# Fitting a nanobody to a bacterial cupin domain

How can a binder grip a surface that mixes charged side chains, nonpolar patches and backbone groups? Any polar group it covers gives up water and needs a new partner, while nonpolar groups must fit without crowding. Here that surface belongs to a bacterial quercetin 2,3-dioxygenase C-terminal cupin domain-containing protein. All structures and binding effects below are computed, and only experiments could confirm them.

Target sequence, possibly one domain of the protein: MVPDREGIAPRYEQKTFPDADKRGRLRLVGSSDGRDGSVVIHQDVELFAAILNAGEQVTLPLSTGRKAWLQVVRGTVAMNGQELDVGDGAAIEGEPTLTATAKVDGTEILVFDLP

Starting nanobody: QVQLQESGGGLVMTGGSLRLSCAVSGRTDIRLVMAWFRQAPGKEREFVSGMFWINGLTYSADSVKDRFTISRDKTKNTVYLQMNSLKPEDTAVYYCAASRFGINPDSPSTTLYDYWGQGTQVTVSS

Numbering is sequential along each chain, with no antibody scheme. Residues belong to the nanobody unless marked as the target's. Each mutant is built on the running best, initially the starting design, and compared with it.

## CDR3 and the target's R25–L26 loop

What does D114->K do? In CDR3, D114 forms a salt bridge with target R25. The mutant scores far below the starting design and is dropped. No reliable pose emerges, probably because an attraction has become a repulsion between two positive charges.

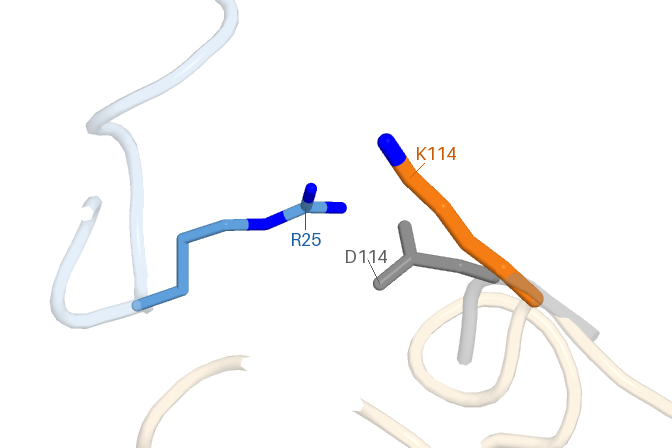
D114->K beside target R25, with the old side chain gray, the new one orange and target residues blue. Throughout, dashed lines are the polar contacts of just the one model drawn; the text counts only contacts that most of the models share.

How does I54->L/G102->A fare? I54 in CDR2 rests on target P61, and G102 in CDR3 makes a backbone hydrogen bond with target L26. The modelled interface improves, making this the running best. Both contacts persist, and A102 adds packing against target L26 and L60, although S99 loses its hydrogen bond to target R25. The new methyl group may fill a small nonpolar gap, but either mutation could contribute.

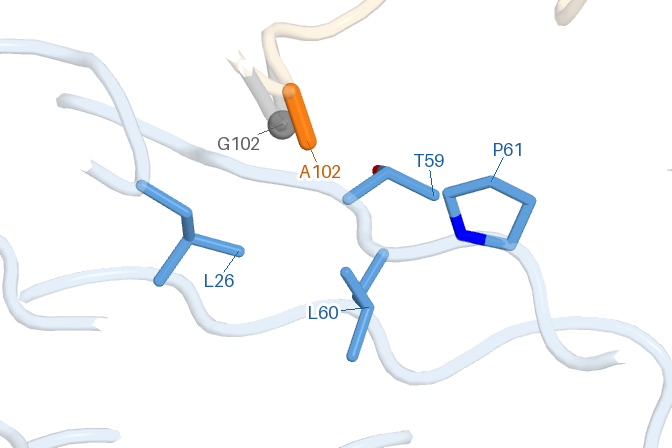
G102->A with target L26, T59, L60 and P61.

## The CDR1 arginine and the surrounding loops

What happens with R31->H/N104->S? R31 in CDR1 forms salt bridges with target E46 and D113, lies against target F48 and hydrogen-bonds to the target's P61 backbone. N104 in CDR3 hydrogen-bonds to target Q57 and T59 and packs against target Q57 and V58. The mutant is expected to be a weaker binder and is set aside. H31 holds no steady contact, and S104 keeps only a hydrogen bond to target Q57. Both shorter side chains seem to lack reach.

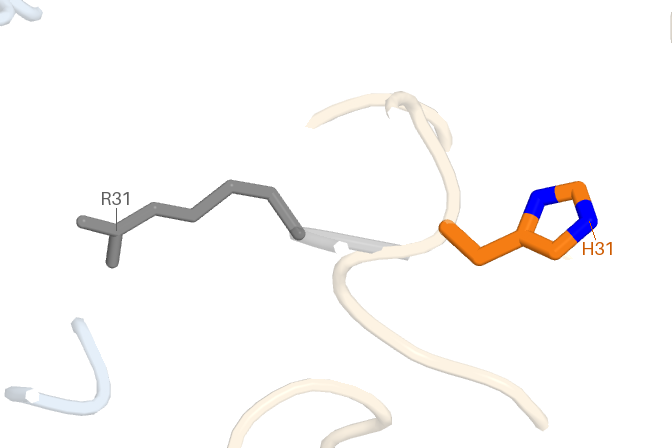
R31->H with the old binder laid onto the new pose, where no target residue is near enough to draw.

What about L54->F/R100->N? L54 packs against target P61, while R100 in CDR3 lies near the like-charged target R25. The pair is predicted to impair binding severely and is not kept. The model finds no convincing pose. Phenylalanine may be too bulky here, or R100 may matter more than this contact suggests.

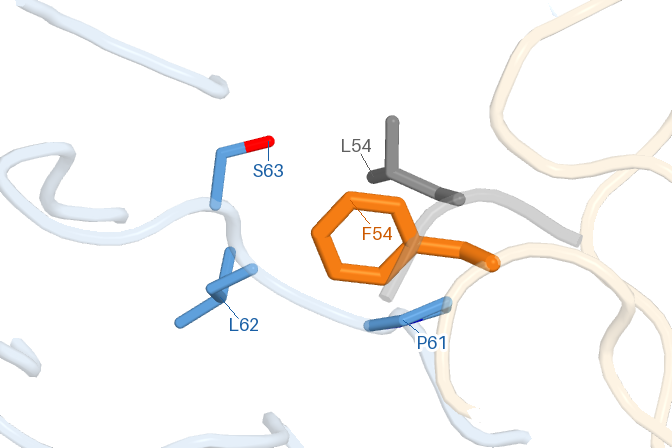
L54->F with target P61, L62 and S63.

How does R31->H/F52->R compare? R31 pairs with the target's two acids, and F52 in CDR2 covers target T59 and P61. This mutant scores far below the running best, which stands. With no dependable pose, one can only infer that losing salt bridges and placing a charge on a largely nonpolar patch may both be costly.

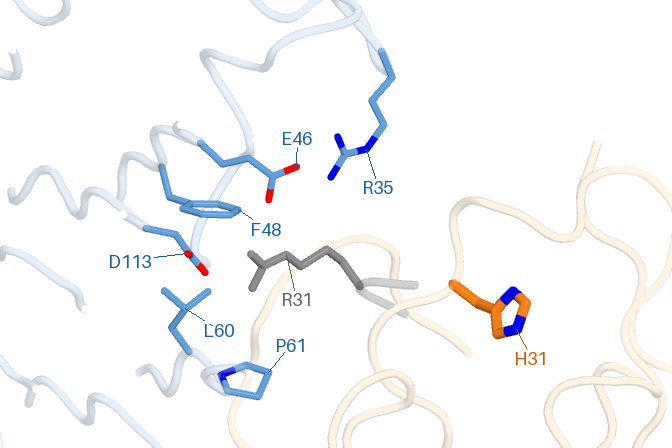
R31->H laid onto the earlier design's pose, with target R35, E46, F48, L60, P61 and D113.

What follows from N55->E/L112->W? N55 in CDR2 hydrogen-bonds to the target's P96 backbone, and L112 in CDR3 sits against target G24. The modelled interface deteriorates sharply, so neither is retained. The binding pose becomes uncertain. Glutamate cannot donate a hydrogen bond as asparagine can, and tryptophan may crowd the target's loop; either could be responsible.

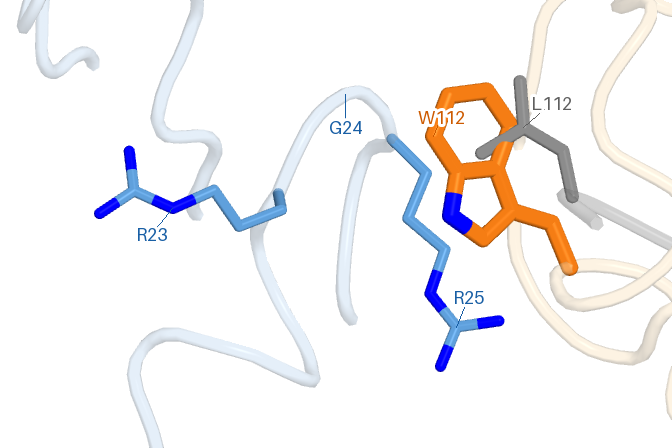
L112->W with target R23, G24 and R25.

What does R31->H do alone? The arginine reaches target E46, D113, F48 and P61, though it also lies near positive target R35. Weaker binding is predicted, and R31 stays. Histidine hydrogen-bonds to target E46 and packs against target F48 and L60, but both salt bridges vanish. A short, mostly neutral ring apparently cannot replace a long cation spanning two acids.

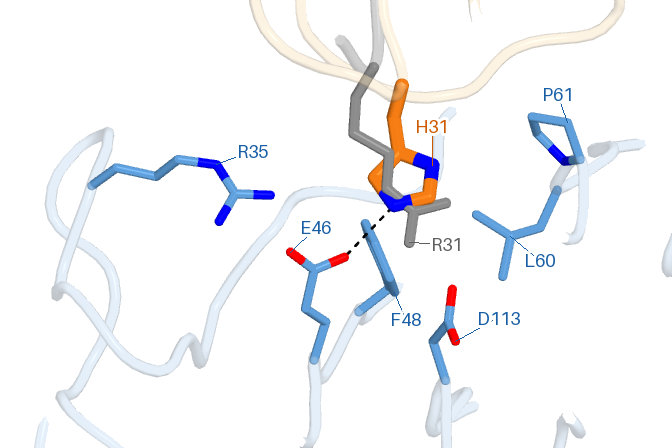
R31->H with target R35, E46, F48, L60, P61 and D113.

## The charged rim

What is the effect of D29->P/D114->G? D29 in CDR1 packs and pairs with target R35, close to the like-charged target D36, while D114 pairs with target R25. The mutant is expected to be a much weaker binder and is discarded. No trustworthy pose is found. Two salt bridges are removed, and rigid proline and flexible glycine may also disturb their loops.

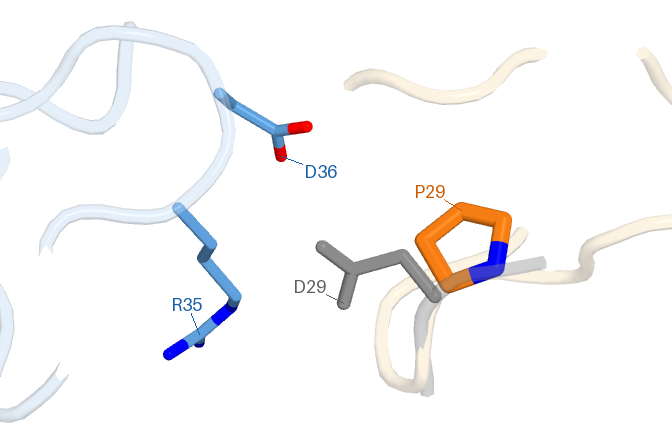
D29->P with target R35 and D36.

How does S99->I fare? This CDR3 serine only grazes target R25. The mutant scores far below the running best and goes no further. Isoleucine packs against target R25, and R100 no longer lies near that like charge, so the contacts do not explain the result. A branched side chain might strain the loop.

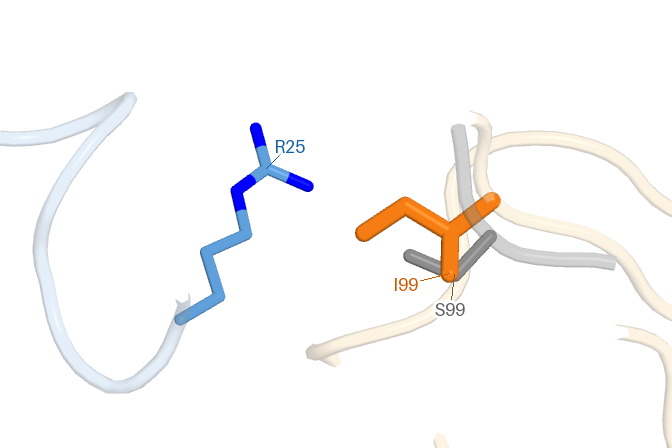
S99->I with target R25.

What happens with D29->Y/F52->L? D29 sits between an attraction to target R35 and a repulsion from target D36, and F52 lies over target T59 and P61. The pair is predicted to improve binding and becomes the running best. Y29 hydrogen-bonds to target D36, while L52 only brushes target T59, P61 and T97.

CDR3 changes too. I103 and N104 gain backbone hydrogen bonds to target T59 and Q57, respectively, and P105 packs against target T59, as N104 gives up its earlier bond to target Q57. Relief of repulsion or extra room for CDR3 could explain the gain, but neither mutation is tested alone.

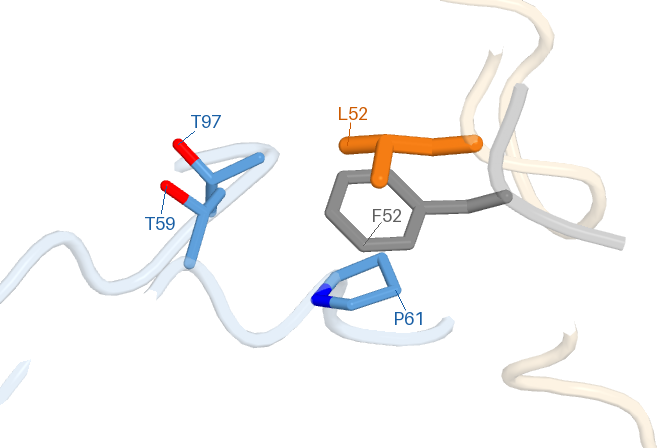
F52->L with target T59, P61 and T97.

## The target's Q57–T59 strand

What does N104->S do by itself? N104 now packs against target Q57 and pairs with its backbone. The modelled interface deteriorates greatly, and asparagine is retained. Serine makes hydrogen bonds to target Q57 and T59, but I103 loses its backbone bond to target T59 and P105 loses its packing there. The new bonds may come at the cost of the loop's alignment along the strand.

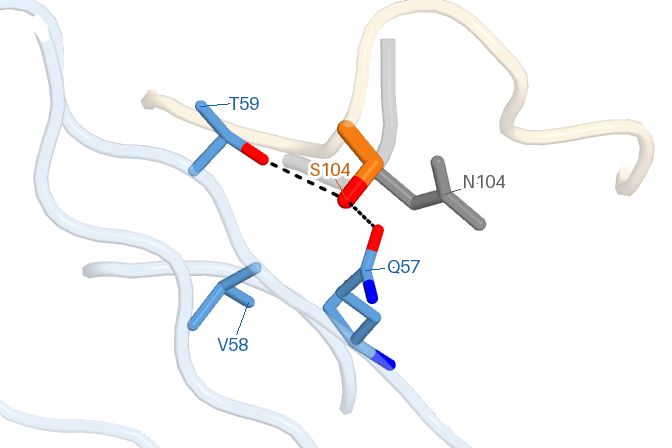
N104->S with target Q57, V58 and T59.

What about Y59->G/N104->I? Y59 in CDR2 makes marginal contact with target T59, and N104 lies along target Q57. Binding is predicted to be far weaker, so the running best is unchanged. No credible pose remains. Glycine may remove support for CDR2, while branched isoleucine may suit the strand pairing poorly.

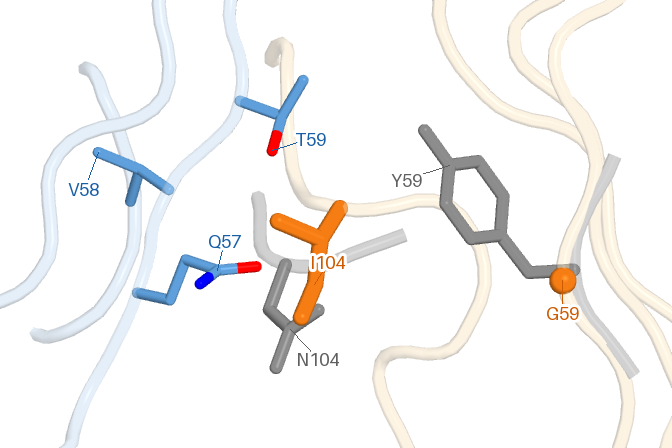
N104->I and Y59->G laid onto the earlier design's pose, with target Q57, V58 and T59.

How does Y59->I/N104->V compare? Again the old residues skim target T59 and pair with target Q57. The mutant scores below the running best and is not carried forward. I59 makes no lasting contact, and V104 packs against target Q57 and V58, but the backbone bonds from positions 103 and 104 are gone. Disturbed strand pairing is again plausible, though position 59 may contribute.

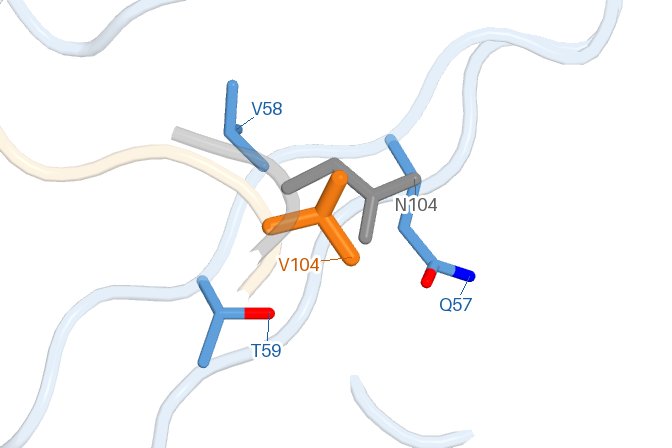
N104->V with target Q57, V58 and T59.

## The nonpolar contacts of CDR2 and CDR3

What does L57->I change? L57 in CDR2 scarcely reaches target T97. The mutant is expected to be a stronger binder and takes over as the running best. I57 packs against target P96, and L52 settles onto target P61. Moving the branch nearer the backbone seems to fit CDR2 more closely to these prolines.

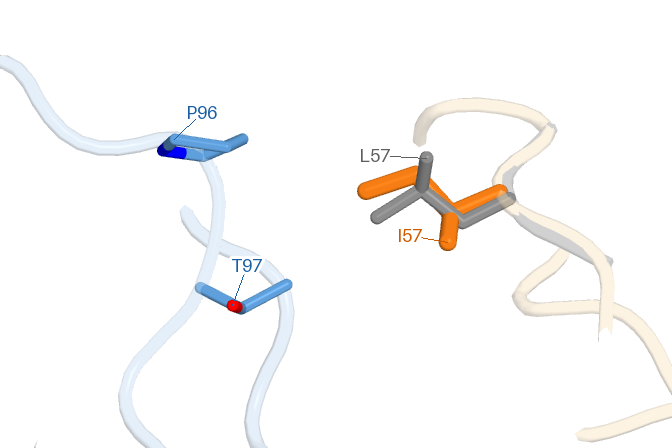
L57->I with target P96 and T97.

What results from L54->I/A102->L? L54 touches target P61 and L62, while A102 bonds to the target's L26 backbone and packs against target L26 and L60. The mutant scores far below the running best and is dropped. Its pose cannot be placed reliably. Since the starting design accommodates I54, crowding by L102 is the likelier cause, though it is not isolated.

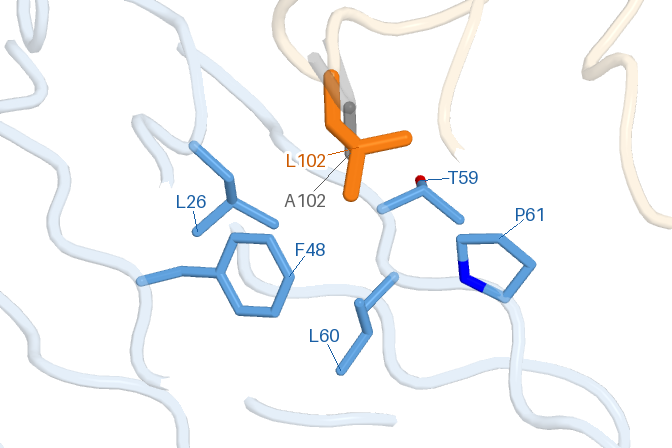
A102->L with target L26, F48, T59, L60 and P61.

And R100->I/I103->F? R100 now forms a salt bridge with target D36, near positive target R27. I103 packs against target R25 and bonds to the target's T59 backbone. A large loss of binding is predicted, and neither mutation is kept. The new residues pack against target D36 and R25, respectively, but the salt bridge and backbone bond disappear, as does N55's bond to target P96. Nonpolar contact apparently does not make up for these polar partners.

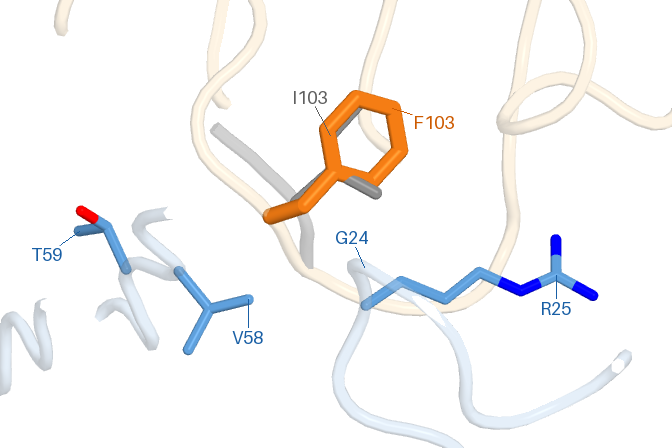
I103->F with target G24, R25, V58 and T59.

## What this target wants from a binder

The best design carries D29->Y/F52->L/I54->L/L57->I/G102->A. It scores far above the starting design, and its interface is predicted with confidence.

Final nanobody: QVQLQESGGGLVMTGGSLRLSCAVSGRTYIRLVMAWFRQAPGKEREFVSGMLWLNGITYSADSVKDRFTISRDKTKNTVYLQMNSLKPEDTAVYYCAASRFAINPDSPSTTLYDYWGQGTQVTVSS

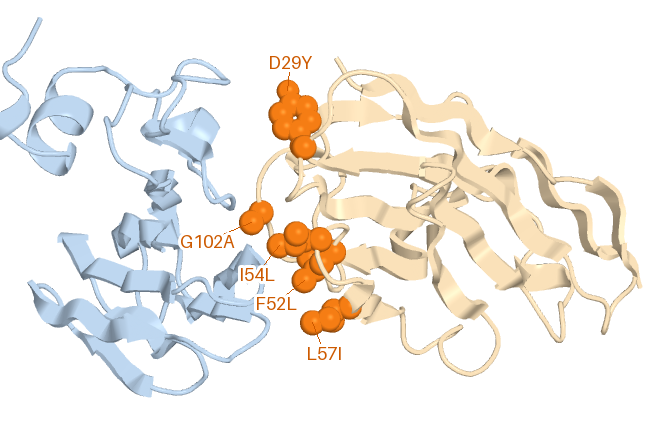
The final complex, with the target pale blue, the binder pale orange and side chains that differ from the start as orange spheres.

The predictions favor matched charges: R31 between target E46 and D113, D114 against target R25, and R100 near target D36, which also takes a hydrogen bond from Y29.

In CDR3, they favor a small alanine at 102 against target L26 and L60, with I103 and N104 pairing along the target's Q57–T59 backbone. F101, never varied, covers target R25 through L28, and L112 rests on target G24. In CDR2, they favor medium aliphatic side chains, with L52 and L54 on target P61 and I57 on target P96, beside the hydrogen-bond donor N55.

The modelled results argue against reversing the charge at 114, shortening R31, putting a bulky branch at 99 or replacing N104. Larger side chains at 54, 102, 103 and 112 also look unfavorable, though each is tested only alongside another mutation.